User: The target is a winged helix-turn-helix domain-containing protein from Campylobacter concisus, possibly just one domain of it, and the binder is a nanobody.

Target sequence: MRKDDEVIYLGKKESQLLEILCKNSPHIVTYDEIDHRLYKNETLSQDRIRSLVREIRAKIPTICLKTVRGTGYKVE

Starting nanobody: QVQLVETGGGLVQPGGSLRLSCAASGFTLNIPGIGWARQVPGKGLEWVSYISSGGSLVYQDSVKGRFTISRDNAKSTVYLQMNSLKPEDTAVYYCATLGLDSRYYTAILSWGQGTQVTVSS

Backbone model:
């Protein structure tokens, strides 16, 4: 039995974050770099980033998206 | 388009071994990592093991110490060595990878056709 490919729909910021992490894999992308790339000239974006990561993990539970405490995130 | 082809399934007695292969081709959009999932009859699909592009190895608790995932990058092939097989390992095994299409804000989880593994006396 063949299993069909699965399309997973992301929010724009979720897709942008995932693209950044994947392009830099397996290296850590810092909180500051994510904030700069996604939320230019905004302050206090850490809650937004954490929410994006939570949504990505919920939508793609098999993804190896790691939190590097105190530093940032990476995809392996 | 990503294409994944599994081989190596079959019928084996409890305690036996099998080696599954997943040959991958057609990479145009990729998220790091490629892995194995299985579908046990009457149950849902569960992830078994995966290997990241950086070489991190992940195993479901029930297969740790018995299964080993590995990769040959020159051949674009990922292997799952399954030792000490048990009847509960009986399932269709699929390899899978995740591609990202930022143009449409989508991720595409691509699957192979599956290979049957049957562990029975």
């Amino acid at each position: 039995m063949r299993k069909d490919d699965e399309v997973i729909y992301l929010g724009k910021k979720e897709s942008q974050l995932l693209e950044i992490l994947c392009k830099n894999s397996p290296h850590i992308v810092t909180y500051d770099e994510i904030d700069h790339r996604l939320y230019k000239n905004e302050t206090l974006s850490q809650d937004r980033i954490r929410s994006l990561v939570r949504e990505i993990r919920a939508k793609i539970p098999t993804i190896c998206l790691k939190t590097v405490r105190g530093t940032g995130y990476k995809v392996e | 388009q990503v294409q994944l082809v599994e081989t190596g399934g079959g019928l084996v007695q409890p305690g036996g071994s099998l080696r599954l292969s997943c040959a991958a081709s057609g990479f145009t959009l990729n998220i790091p990592g490629i892995g194995w999932a299985r579908q046990v009859p009457g149950k849902g699909l569960e992830w078994v093991s995966y290997i990241s592009s950086g070489g991190s190895l992940v195993y479901q608790d029930s297969v740790k110490g018995r299964f080993t995932i590995s990769r040959d990058n020159a051949k674009s092939t990922v292997y799952l060595q399954m030792n000490s097989l048990k009847p509960e390992d009986t399932a269709v095994y699929y390899c899978a990878t995740l591609g990202l299409d930022s143009r449409y804000y989508t991720a595409i989880l691509s699957w192979g056709q599956g290979t049957q593994v049957t562990v029975s006396s």

What is the site like?

Expert: It includes a target strand from Glu6 to Tyr9, a helix face from Lys12 to Lys23, and nearby loops. All structures and binding effects here are computed, not measured. Numbering is sequential along each chain, with no antibody scheme. Each mutant is built on and compared with the reference, the best design so far.

User: Is Ala107Val, in CDR3, bad news for binding?

Expert: No, it is predicted to be neither good nor bad, so the reference stays. Valine keeps alanine's backbone hydrogen bond to target Ile8 and adds packing against Ile8 and Ile60. Binder Pro32 and Trp47 lose contacts, which may offset that gain.

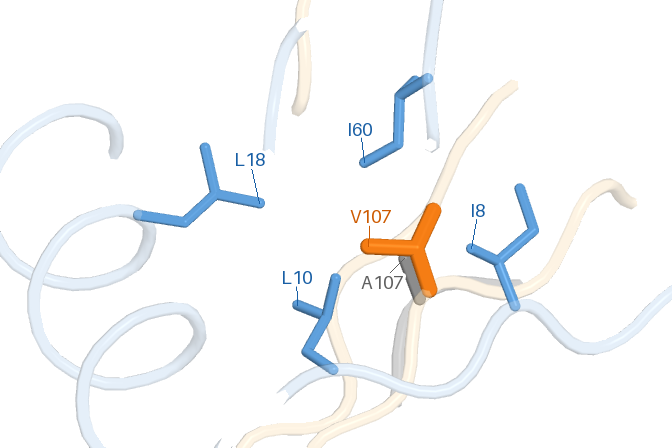
Ala107Val near target Ile8 and Ile60, with the old side chain gray, the new one orange and target residues blue. Throughout, dashed lines are the polar contacts of just the one model drawn; only those that persist from model to model count as bonds in the text.

User: Characterise the effect of Tyr105Gly, in CDR3.

Expert: Very unfavourable: predicted binding suffers greatly. Tyrosine lies against target Lys12 and Ser15 while its backbone pairs with Leu10. With glycine, no reliable binding arrangement emerges. Losing the ring's packing is a likely cause, perhaps compounded by a floppier loop.

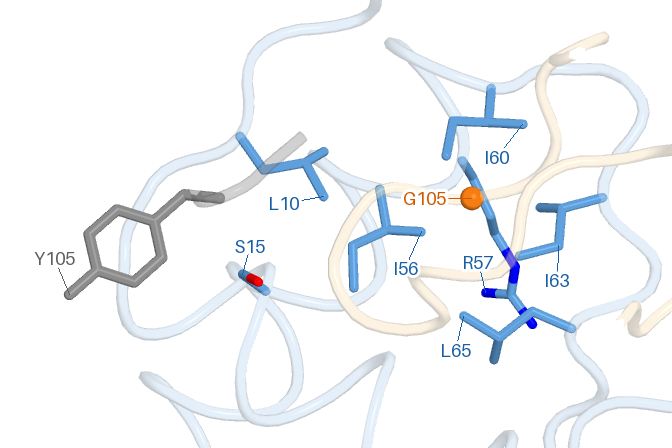
Tyr105Gly laid onto the reference pose, near target Leu10 and Ser15.

User: Can I order Gly33Leu, in CDR1, without worrying about losing binding?

Expert: Yes, binding is predicted to improve, and this mutant becomes the reference. Glycine has no steady partner, whereas leucine reaches target Cys22, plausibly adding hydrophobic burial. Hydrogen bonds also change: binder Tyr50 and Ser52 gain them with target Ser25, and binder Gln1 with target Asp5, while binder Tyr94 and Trp111 lose theirs.

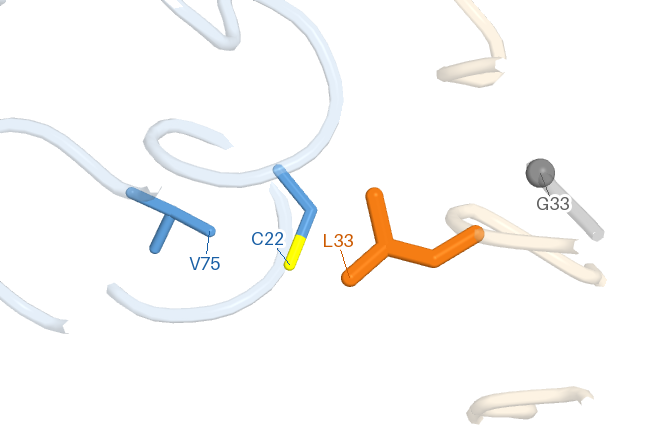
Gly33Leu near target Cys22 and Val75, with the old binder laid onto the new pose.

User: Is Thr106Ser, in CDR3, bad news?

Expert: No, predicted binding is about the same, and threonine stays. It touches target Val7, Ile8 and Tyr9, while serine keeps only Tyr9. That suggests threonine's methyl group contributes little.

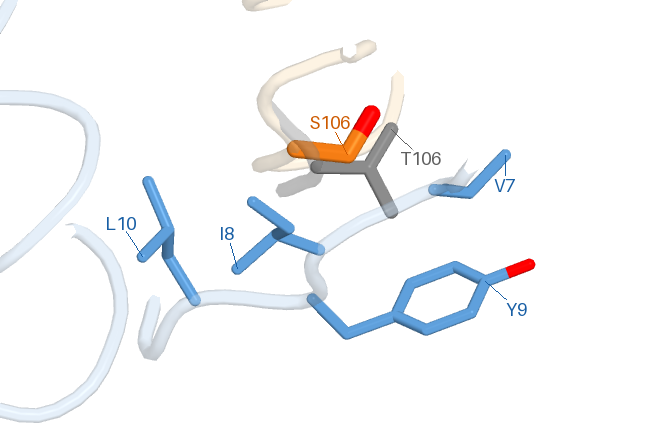
Thr106Ser beside target Val7, Ile8 and Tyr9.

User: How would you characterise Ala107His?

Expert: Strongly unfavourable: modelled binding is far worse. Alanine's backbone bonds to target Ile8, but the histidine mutant cannot be placed with confidence. The ring is probably too bulky for a position so close to the target strand.

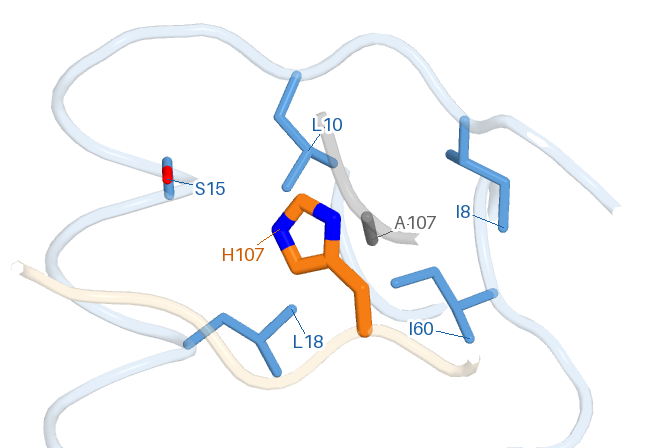
Ala107His laid onto the reference pose, near target Ile8, Leu10 and Ile60.

User: Can I safely order Ser110His, in CDR3?

Expert: Yes, binding is expected to hold steady, though the reference stays. Serine only grazes target Asp5, while histidine rests against it and forms a hydrogen bond. However, the binder shifts and its Leu33 leaves target Cys22, so gains and losses may cancel.

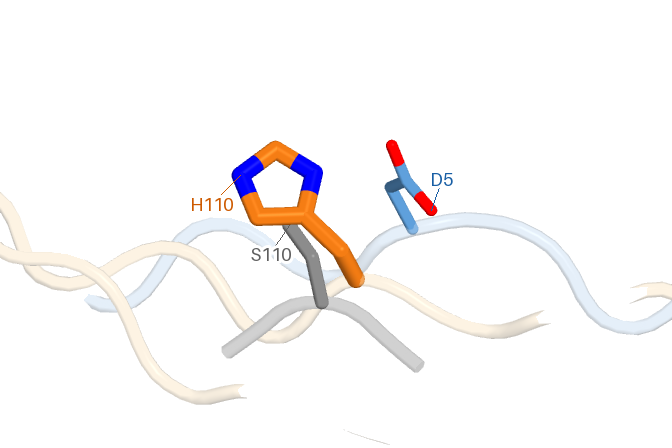
Ser110His beside target Asp5.

User: Is Tyr105Thr bad news for binding?

Expert: Yes, very bad news in the prediction. The backbone bond to target Leu10 survives, but the packing against Lys12 and Ser15 disappears. Backbone pairing alone seems insufficient here.

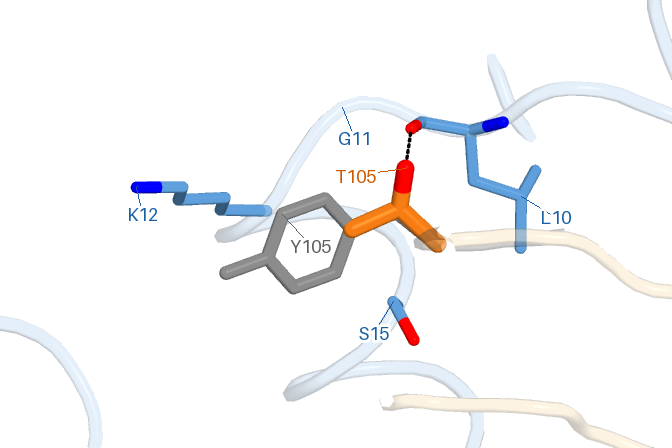
Tyr105Thr with target Leu10, Lys12 and Ser15.

User: Characterise the effect of Tyr105Trp.

Expert: Neutral: predicted binding is essentially unaltered, and tyrosine stays. Although the pose moves, tryptophan preserves both the bond to target Leu10 and the contact with Lys12 and Ser15. Set beside glycine and threonine, this suggests that a broad aromatic surface matters more than tyrosine's hydroxyl.

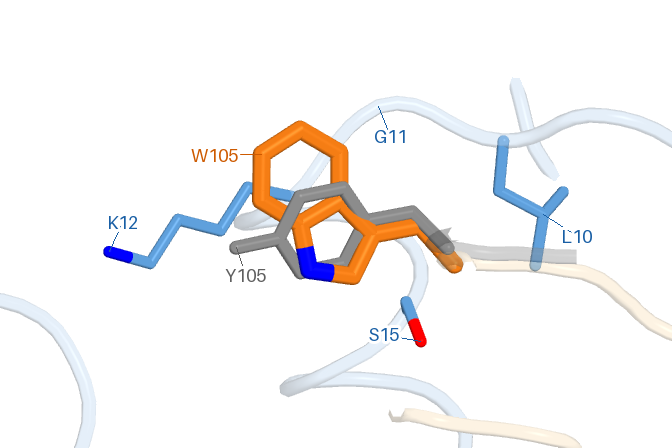
Tyr105Trp with target Leu10, Lys12 and Ser15.

User: Can I order Ala107Phe without risking binding?

Expert: No, predicted binding drops sharply. Where alanine pairs with target Ile8, phenylalanine gives no dependable complex. Since this hydrophobic ring fares like the more polar histidine, size is the likely problem.

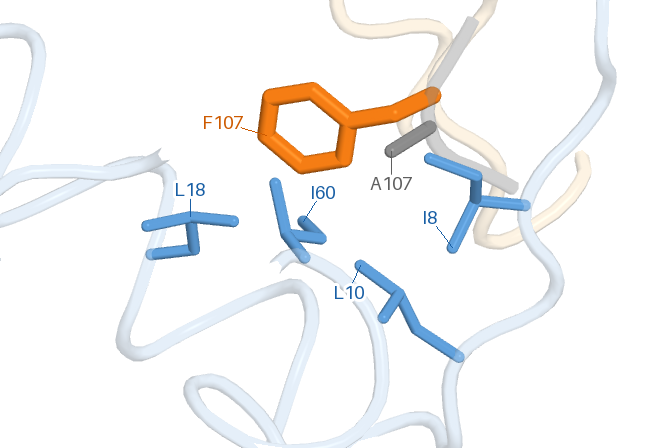
Ala107Phe among target Ile8, Leu10, Leu18 and Ile60.

User: Would Leu100Asn, in CDR3, be bad news?

Expert: Yes, computed binding is worse. Leucine covers target Leu18 and Glu19, whereas asparagine touches only Leu18. A polar amide probably suits that hydrophobic neighbour less well, and a new hydrogen bond from binder Ser110 to target Asp5 does not make up the difference.

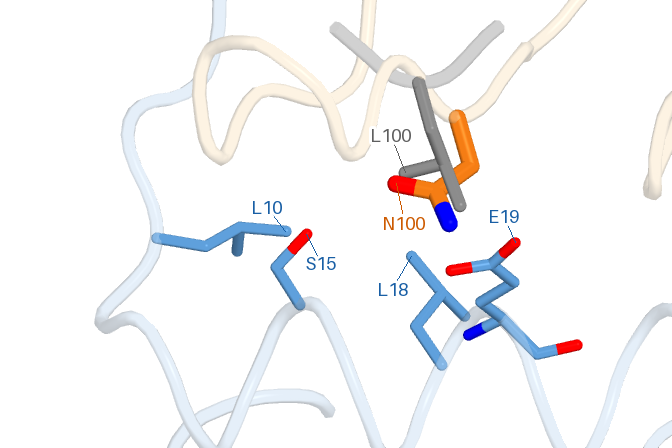
Leu100Asn near target Leu18 and Glu19.

User: What is the effect of Ser110Arg?

Expert: Neutral: modelled binding hardly changes, so serine stays. Arginine turns a faint contact with target Asp5 into a salt bridge. As with histidine, though, the binder repositions, its Leu33 losing target Cys22 and its Tyr50 losing target Ser25. An attractive new charge pair need not improve the whole interface.

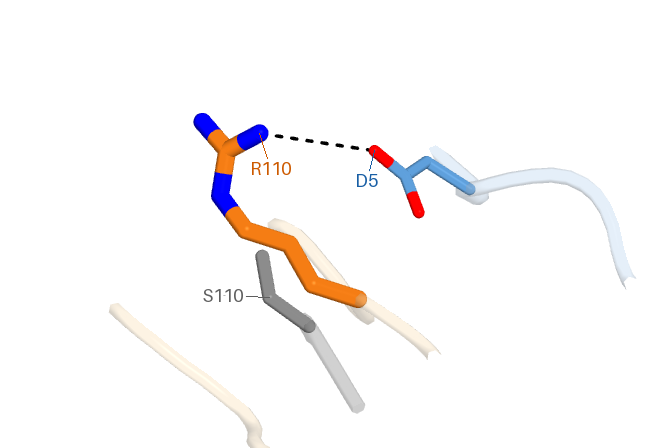
Ser110Arg beside target Asp5.

User: Can I order Ala107Val without losing binding, now that Leu33 is present?

Expert: Yes, binding is again predicted to hold steady, and alanine stays. Valine retains the backbone bond to target Ile8 and reaches Ile60. There appears to be room for a small branched side chain, but no net reward.

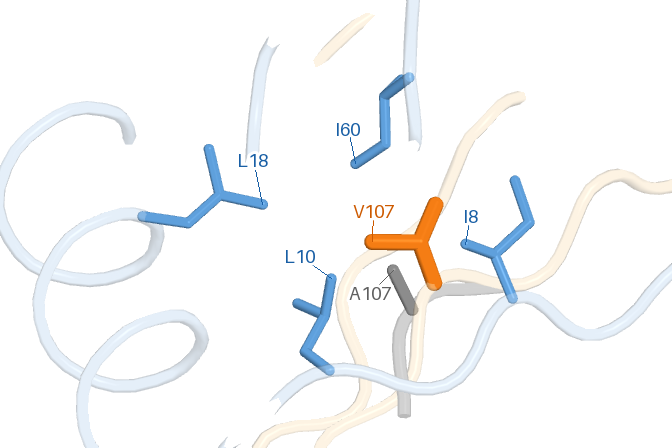
Ala107Val near target Ile8, Leu10, Leu18 and Ile60.

User: Is Pro32Leu, in CDR1, bad news?

Expert: No, it is very good news: predicted binding is far better, making this the new reference. Proline touches only target Cys22, while leucine spans Leu18, Glu19 and Cys22. Wider nonpolar coverage of the helix probably explains the gain, even though binder Leu100 gives up its contact with target Leu18.

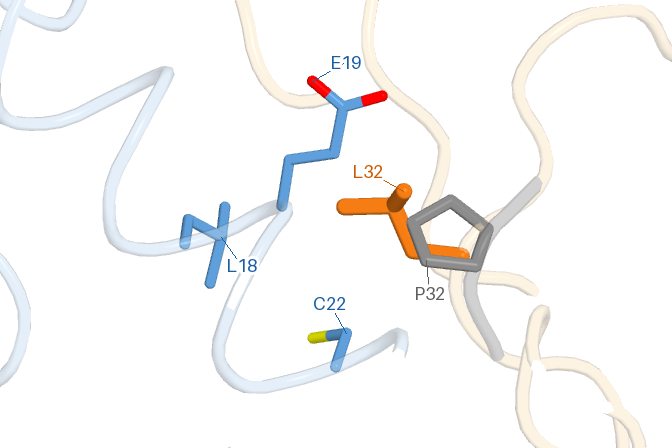
Pro32Leu with target Leu18, Glu19 and Cys22.

User: Characterise Leu98Asp, in CDR3.

Expert: Very unfavourable: computed binding suffers badly. Leucine sits against target Leu18, whereas aspartate merely brushes Ile8 and Ile60. The binder moves, and its Leu32 and Leu33 both leave target Cys22. The cost of burying a charge among hydrophobic residues is the likely reason.

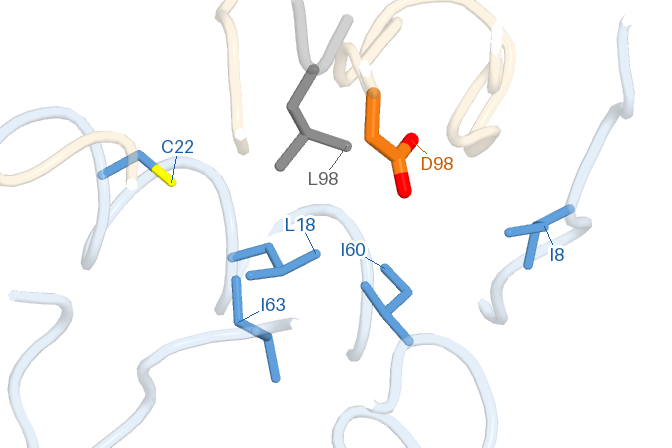
Leu98Asp among target Ile8, Leu18, Cys22 and Ile60.

User: Can I order Thr106Ile without worry?

Expert: Yes, binding is expected to hold, and the reference stays. In this reference, threonine only skims target Val7, Ile8 and Tyr9. Isoleucine settles against Tyr9 without clear benefit, suggesting, as serine does, a tolerant position.

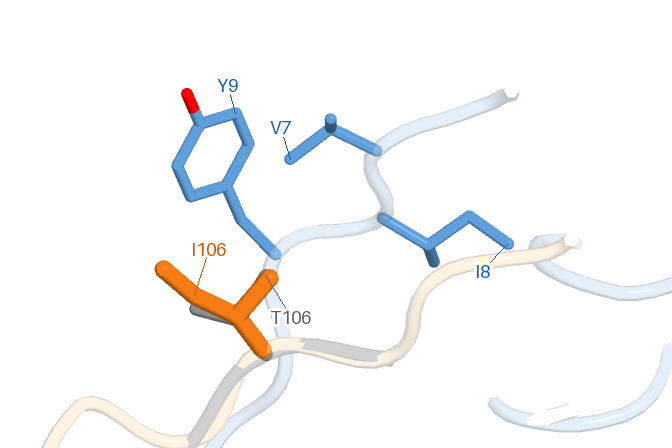
Thr106Ile beside target Val7, Ile8 and Tyr9.

User: Is Ser53Asp, in CDR2, bad news?

Expert: Yes, predicted binding is worse. Serine hardly reaches target Cys22 and Lys23, while aspartate contacts Lys23 without forming a salt bridge. The contacts do not explain the decline.

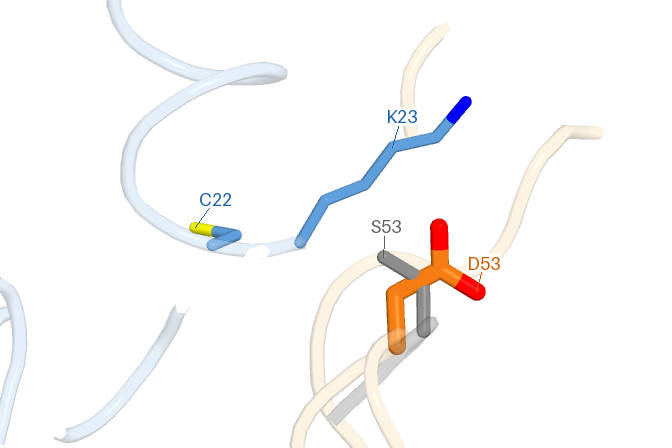
Ser53Asp near target Cys22 and Lys23.

User: Which design is best overall?

Expert: The one carrying Gly33Leu and Pro32Leu, whose predicted binding is far better than the starting nanobody's, with a confidently modelled interface.

Final sequence: QVQLVETGGGLVQPGGSLRLSCAASGFTLNILLIGWARQVPGKGLEWVSYISSGGSLVYQDSVKGRFTISRDNAKSTVYLQMNSLKPEDTAVYYCATLGLDSRYYTAILSWGQGTQVTVSS

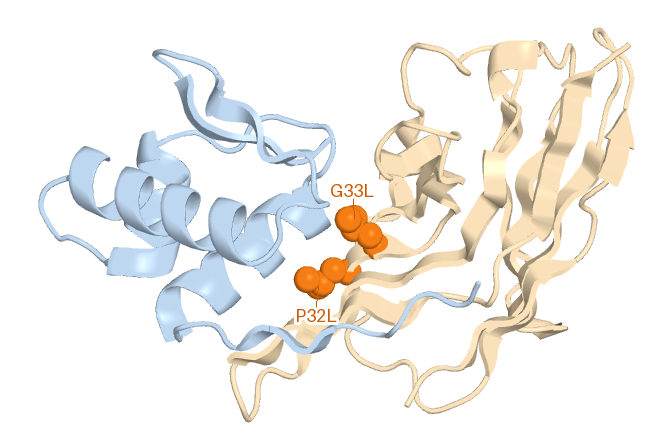
The final complex, with the target pale blue, the binder pale orange and the Pro32Leu and Gly33Leu side chains as orange spheres.

User: What does this target want from a binder?

Expert: The predictions favour hydrophobic coverage of the target helix around Leu18, Glu19 and Cys22, supplied by leucines at binder positions 32, 33, 98 and 100. They also favour CDR3 backbone pairing, with binder Tyr105, Ala107 and Leu109 bonding to target Leu10, Ile8 and Glu6 respectively. Binder position 105 does best with a large aromatic, tyrosine or tryptophan, and 107 with something small, alanine or valine. CDR2 adds hydrogen bonds to target Ser25.

On the binder, the predictions argue against small residues at 105, rings at 107, aspartate at 98 or 53, and asparagine at 100. Positions 106 and 110 accept the replacements tried, but extra contacts there bring no predicted gain.